# Refining a minibinder against a glyoxalase family protein

The starting design is a 78-residue minibinder that rests a loop, a helix and a strand against a glyoxalase/bleomycin resistance/extradiol dioxygenase family protein from Desulfobacterales. All structures and outcomes here are computed, not measured.

Target: MKINSLYPVIGTKNIESSRAFYAEHFDMETTFDSDWYASMKTKGDSGFELAFLDYTHPSVPVAFQVEGKGVLINIEVADVDQVYDRLGNKGVEMVLDIRSEEWGQRHFIIQDPNGILVDVIQNIEASGEYAAQYQ

Starting design: GKRYKLVKVSSKNRAAQPPPSQVHRAMRILQKLLEESDSDDDDEEVSVLMPVNGDYYALFTKNKKGLARAKAYELVEV

In silico complex, binder last:
């Protein structure tokens, strides 16, 4: 099977604020912008996509015309401390304060305008016993 | 015979709003048109008109520097 594209479409009434949040805080490029749909991608070679749709759009089956729930958005970055400092300086409130995990992950968690958790992650070297296991 | 024209309508009219899959299809068409252009003008726009629902159409436009946008139209008999 070949998949030609994959992009989550998150139902929201907060189209512009959702678009602005990811554009401002994660430098995502807006690829389509309207009152009822916005689509975005990461810059560079990756091009990972994210989109926001007014969930009352008639293409959504009526029983499913609700806010998007039960997802976390994971964003892996090269320098999580730089992102953490930048967002903190802009007054973004942390749901989980920045910390390093023994298995080799440094991260913090925030909320977007929809209350969706955004986990911002840098992969780092494992410490202690975990580092010794790679010998 | 009968004559028709496209009349601009509000983008808030849900019947004139393309579904997400048609938006992405239009963006792929526009990107291909831009890539096939011989022009060095980054402000040159390309367009595709797509049916949405009934007599409603969406005109998608893009240039090499900008994001894609859509305008809504209704086909109306004159």
């Amino acid at each position: 099977m070949k998949i030609n594209s994959l992009y989550p479409v998150i139902g929201t009434k907060n189209i512009e604020s959702s678009r602005a949040f990811y554009a401002e805080h994660f430098d995502m490029e807006t690829t389509f912008d309207s009152d009822w749909y916005a689509s975005m991608k990461t810059k560079g070679d990756s091009g990972f996509e994210l989109a926001f749709l007014d969930y009352t759009h008639p293409s959504v089956p009526v029983a499913f015309q609700v806010e998007g729930k039960g997802v976390l958005i994971n964003i892996e970055v090269a320098d999580v401390d730089q992102v953490y400092d930048r967002l903190g300086n802009k007054g973004v409130e942390m749901v989980l304060d920045i910390r390093s995990e023994e298995w080799g992950q440094r991260h913090f968690i925030i909320q977007d305008p929809n209350g969706i958790l955004v986990d911002v992650i840098q992969n780092i070297e494992a410490s202690g016993e975990y580092a010794a296991q790679y010998q | 015979g009968k004559r028709y024209k496209l009349v601009k309508v509000s983008s808030k009219n849900r019947a004139a709003q393309p579904p997400p899959s048609q938006v992405h299809r239009a963006m792929r068409i526009l990107q291909k048109l831009l890539e096939e252009s011989d022009s060095d003008d980054d402000d040159e726009e390309v367009s595709v008109l797509m049916p949405v629902n009934g007599d409603y159409y969406a005109l998608f436009t893009k240039n090499k520097k900008g994001l894609a946008r859509a305008k809504a139209y209704e086909l109306v008999e004159v």

The binder's loop, around Q17 and P18, lies along target W36 and H57. Its first helix sets P20, V23, H24 and M27 against a largely aromatic surface that includes target Y7, F32 and Y37. In its fourth strand, A68 pairs backbone to backbone with target T31. Each design modifies the best so far, called the template.

## 1. R14A and Q17V

In the binder's loop, R14 hydrogen-bonds to target T56 and touches P58, close to the like-charged K13. Binder Q17 lies against target W36, its backbone bonded to H57. The predicted outcome is a loss of affinity, with no reliable binding pose. Losing the arginine's contacts may outweigh any relief of repulsion.

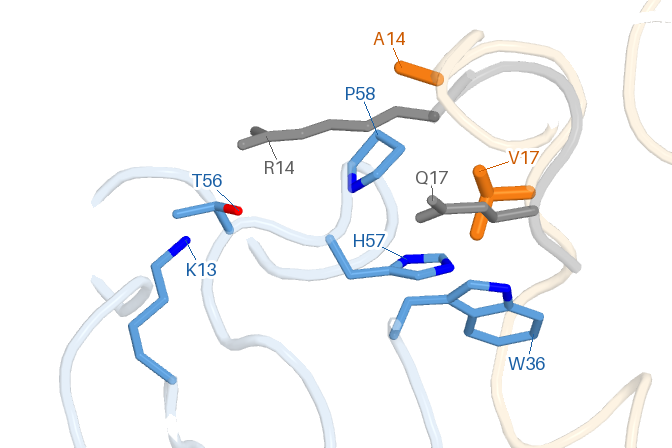
R14A and Q17V near target K13, W36, T56, H57 and P58, with old side chains gray, new ones orange and target residues blue. Here and below, any dashes link polar atoms that lie close in one sampled model; the text follows the consensus of the predictions, so the two can differ.

## 2. P20S, R28Y and A70F

Helix residue P20 nestles against target V9, Y37 and L53, while R28 grazes target S5. Strand residue A70 meets target F32. The computed verdict is destabilizing for binding, and the binder's placement is uncertain. Polar serine plausibly suits the hydrophobic patch poorly.

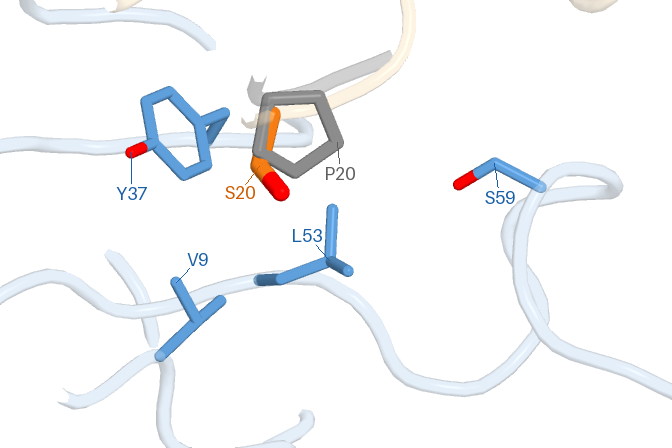
P20S beside target V9, Y37, L53 and S59.

## 3. Q17L and R69K

Q17 contacts target W36 and H57, and strand residue R69 brushes target F32 and D33. Versus the template, this design is predicted to bind better. L17 packs against both target rings, W36 and H57, while K69 finds no lasting partner. Leucine probably suits those rings better than a polar amide, though neither change is tested alone. Both carry forward.

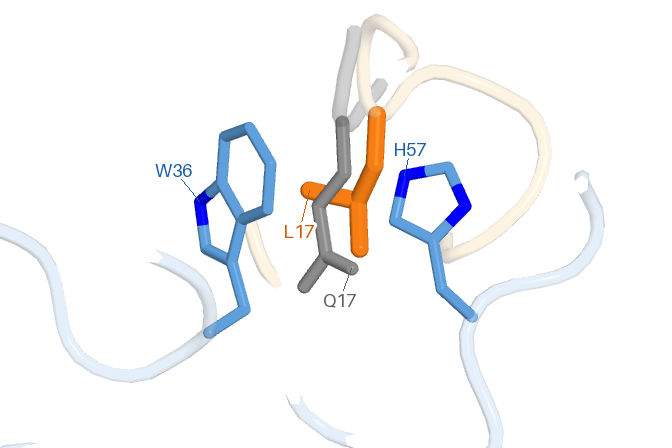
Q17L beside target W36 and H57.

## 4. P18Q, H24M and A68F

Loop residue P18 rests on target W36, its backbone bonded to H57. Helix residue H24 touches target Y7 and hydrogen-bonds to Y37, while A68 now skims target F32. A large loss of affinity is predicted, and no dependable pose emerges. Losing proline's rigidity or histidine's hydrogen bond could contribute.

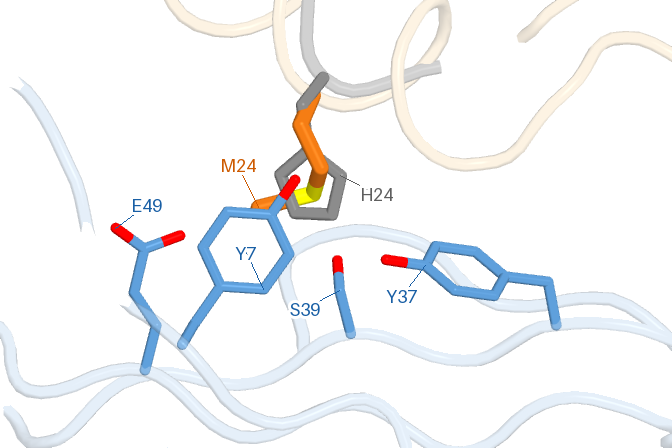
H24M among target Y7, Y37, S39 and E49.

## 5. A15Y, H24L and L67N

Loop residue A15 grazes target P58, and H24 meets target Y7 and Y37. L67, just before the fourth strand, covers target T30 and T31. The changes are modelled as strongly destabilizing for binding, leaving the pose unresolved. Leucine, like methionine, cannot replace histidine's hydrogen bond, which may matter.

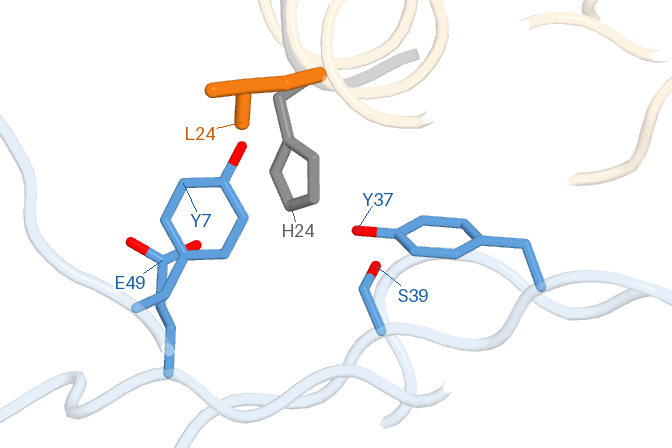
H24L among target Y7, Y37, S39 and E49.

## 6. L17V, P18I and P19A

L17 and P18 lie along target W36 and H57, and P19 lightly touches target H57 and S59. Versus the template, predicted binding is far worse, with no trustworthy pose. Removing consecutive prolines probably loosens the loop that presents its backbone to target H57.

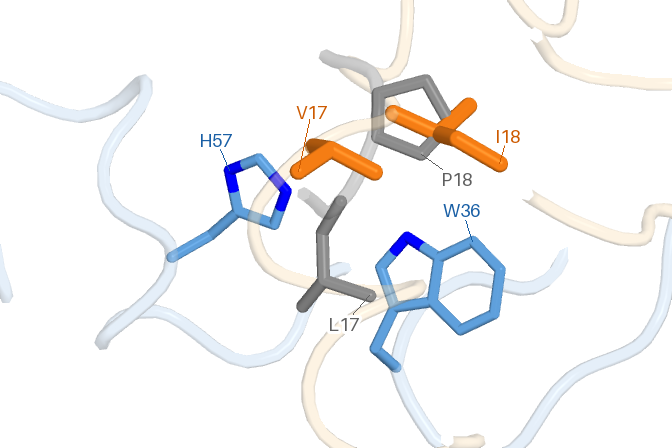
L17V and P18I beside target W36 and H57.

## 7. A15E and A70S

Both alanines make only glancing contact in the template, A15 with target P58 and A70 with target F32. Predicted affinity is about unchanged. E15 leans on target P58, and S70 skims target F32 and W36, apparently adding little. The template stays.

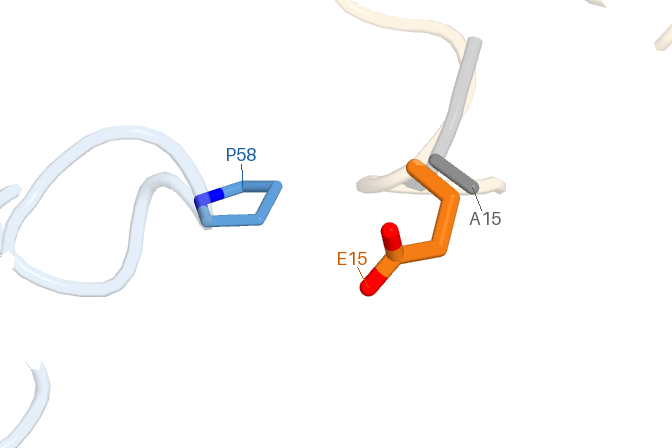
A15E beside target P58.

## 8. P19I, P20I and R28N

P19 brushes target H57 and S59, P20 sits against target V9, Y37 and L53, and R28 has no consistent partner. The computed verdict is strongly destabilizing for binding, and the binder cannot be placed reliably. Isoleucine is hydrophobic too, so proline's shape and backbone constraint may be what counts.

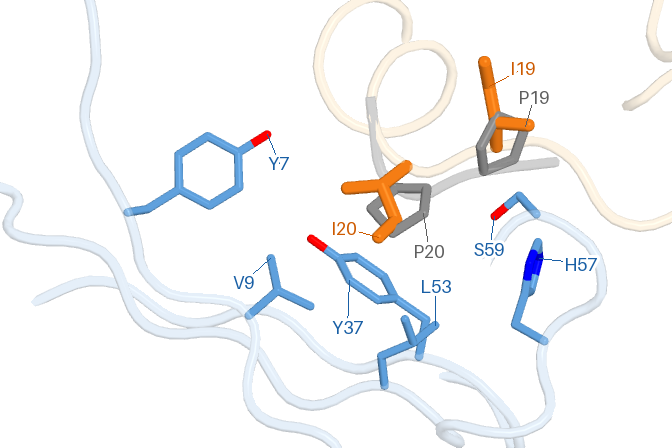
P19I and P20I near target Y7, V9, Y37, L53, H57 and S59.

## 9. A15R, L67A and A70V

A15 grazes target P58, L67 covers target T30 and T31, and A70 just reaches target F32. Versus the template, this design is expected to bind better.

R15 makes no lasting contact, but binder A67, V70 and F60 all pack against target F32. Binder A68 regains its backbone bond to target T31, and binder S11 hydrogen-bonds to target D35, although R14 releases target T56 and V23 leaves target W36. A smaller residue at 67 may let the strand settle closer. All three changes enter the template.

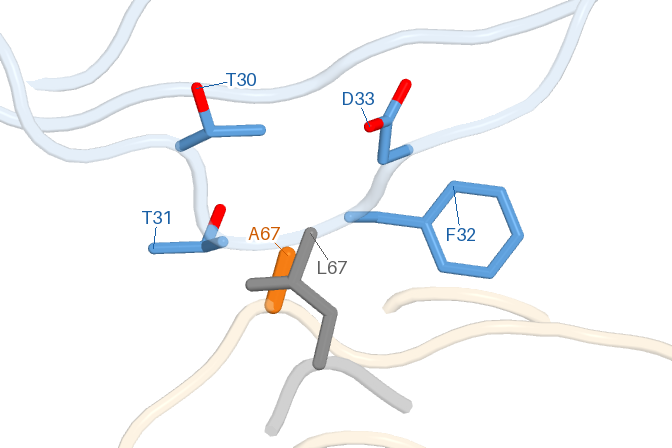
L67A along target T30, T31, F32 and D33.

## 10. P20G, S21I and K69H

P20 occupies its hydrophobic patch, neighboring S21 skims target Y7, and K69 now forms a salt bridge with target D33. The predicted outcome is a large loss of affinity, without a credible pose. Glycine offers neither packing nor rigidity, and mostly neutral histidine probably weakens the charge pairing.

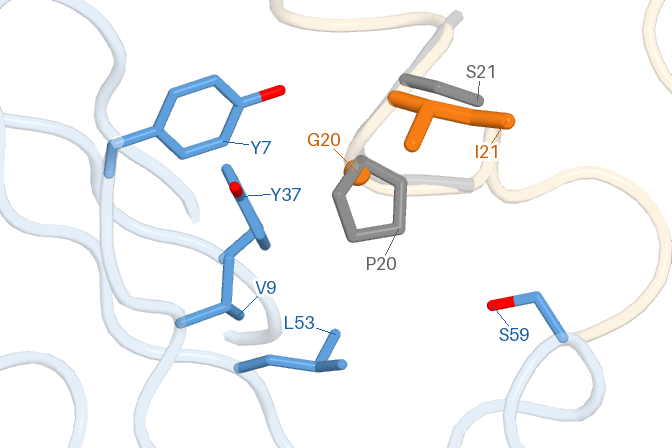
P20G and S21I near target Y7, V9, Y37, L53 and S59.

## 11. L17H and H24R

L17 packs against target W36 and H57, and H24 against target Y7 and Y37. The pair is modelled as strongly destabilizing for binding. H17 keeps target W36 and the backbone bond to H57, but loses its packing on H57. R24 retains target Y7 and gains a salt bridge to E49 while abandoning Y37. Binder S11 and R14 also lose their bonds to target D35 and D54. The new salt bridge seemingly cannot repay these losses.

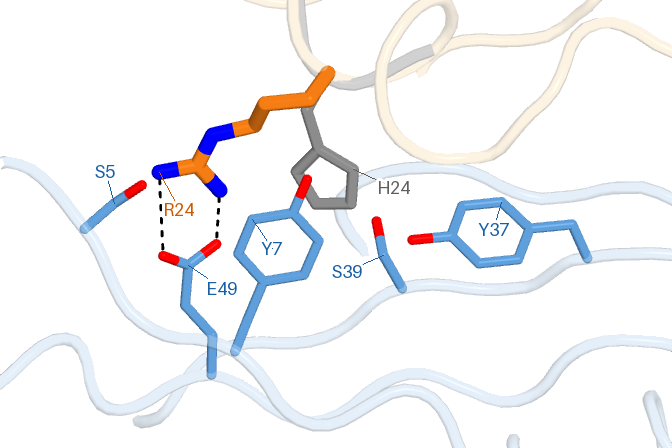
H24R among target S5, Y7, Y37, S39 and E49.

## 12. L17H, M27L and A67L

L17 touches target W36 and H57, helix residue M27 spans target T31 and F32, and A67 meets target T30 through F32. Versus the template, predicted binding is worse. H17 again loses packing on target H57, L27 reaches only target F32, and L67 only T30 and T31. Binder A68 loses its backbone bonds to target T31 and D33, supporting the idea that bulk at 67 hinders strand pairing.

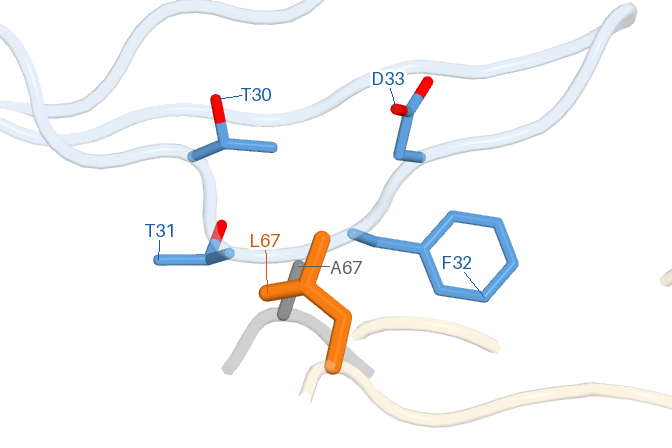
A67L along target T30, T31, F32 and D33.

## 13. H24Y, A67S and K69R

H24 bonds to target Y37, A67 lies against target T30 through F32, and K69 pairs with target D33. A large loss of affinity is predicted, and the pose is uncertain. Since the starting design accommodates R69, an oversized tyrosine or a polar serine seems the likelier cause.

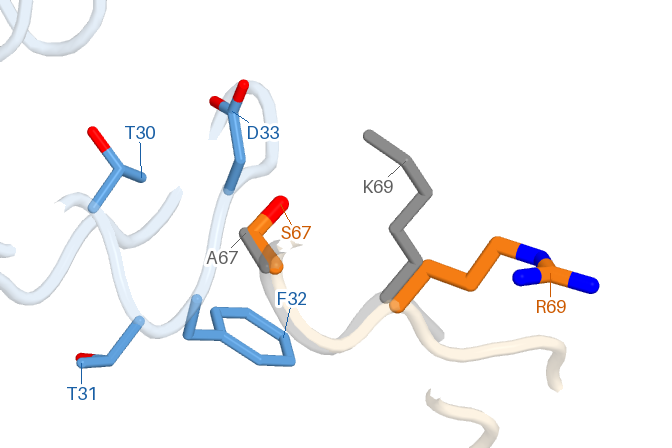
A67S and K69R along target T30, T31, F32 and D33.

## 14. K5R, V70A and A72L

V70 rests on target F32, while K5 in the first strand and A72 in the fourth have no regular target contact. The computed verdict is stabilizing for binding. A70 still meets target F32, L72 grazes target W36, and R5 remains unengaged. Binder R14 recovers its bond to target T56, and V23 its packing on target W36. The direct contacts explain little, so the binder may have subtly reseated. All three changes are kept.

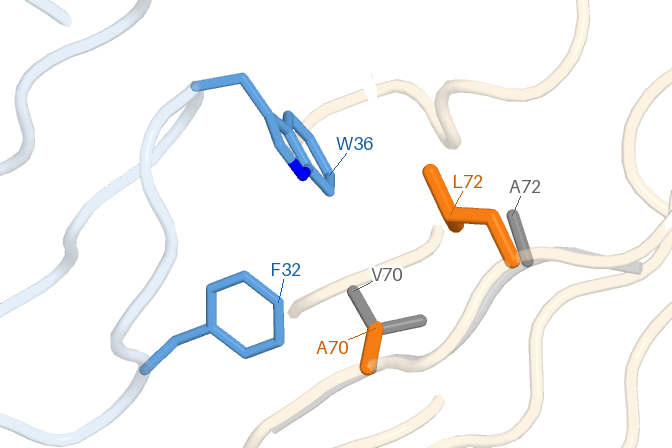
V70A and A72L near target F32 and W36.

## 15. R14Y, L17K and K69I

R14 engages target D54, T56 and P58, L17 lies on target W36 and H57, and K69 pairs with target D33. Versus the template, this design is predicted to bind worse. Y14 retains only target P58, and I69 merely brushes target F32 and D33. K17 gains a salt bridge to target D35, but binder S11 loses its bond there. Giving up the established charge pairs probably costs more than the new one returns.

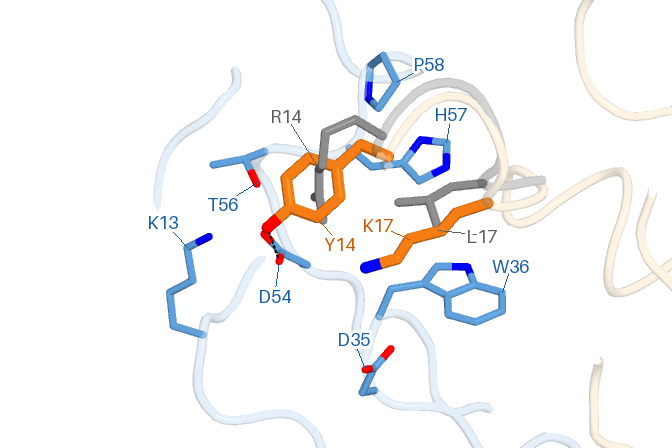
R14Y and L17K near target K13, D35, W36, D54, T56, H57 and P58.

## 16. L17Y, V23F and K69H

L17 contacts target W36 and H57, helix residue V23 fits among target F32, W36 and Y37, and K69 pairs with target D33. The predicted outcome is a large loss of affinity, with no settled pose. The added rings may crowd the target's aromatics, while histidine likely sacrifices the salt bridge.

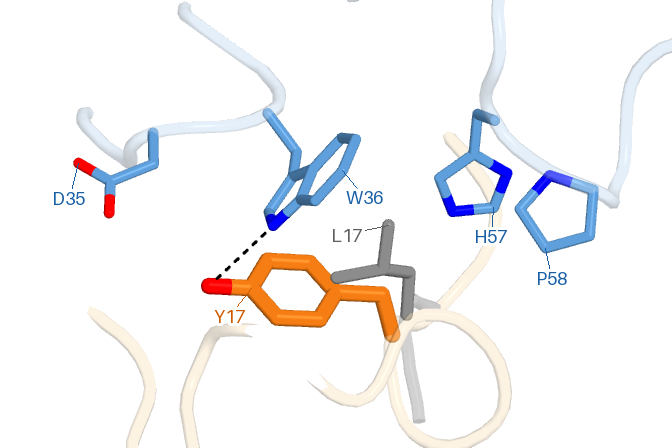
L17Y near target D35, W36, H57 and P58.

## What the target wants

Design 14 is the best overall and is predicted to bind far better than the start, with a confidently modelled interface. It carries K5R, A15R, Q17L, L67A, R69K and A72L.

Final design: GKRYRLVKVSSKNRRALPPPSQVHRAMRILQKLLEESDSDDDDEEVSVLMPVNGDYYALFTKNKKGAAKAKLYELVEV

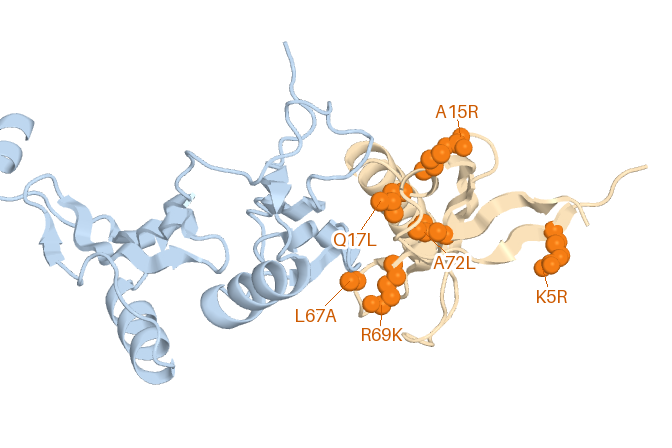
The final complex, with the target pale blue, the binder pale orange and side chains that differ from the start as orange spheres.

Because changes always come in groups, preferences at single positions are inferences. In the binder's helix, the predictions favor proline at 20, compact valine at 23 among the target's aromatics, histidine at 24 bonding to target Y37, and methionine at 27 reaching target T31 and F32. In the loop, they favor hydrophobic L17 and rigid P18 along target W36 and H57, with S11 bonding to target D35.

Along the fourth strand, they favor small side chains at 67, 68 and 70, with the backbone of A68 paired to target T31 and D33. Positive charges at binder 14 and 69 complement target D54 and D33.

The predictions disfavor replacing the prolines or H24, adding bulk at 23 or 67, and trading established contacts for a new salt bridge.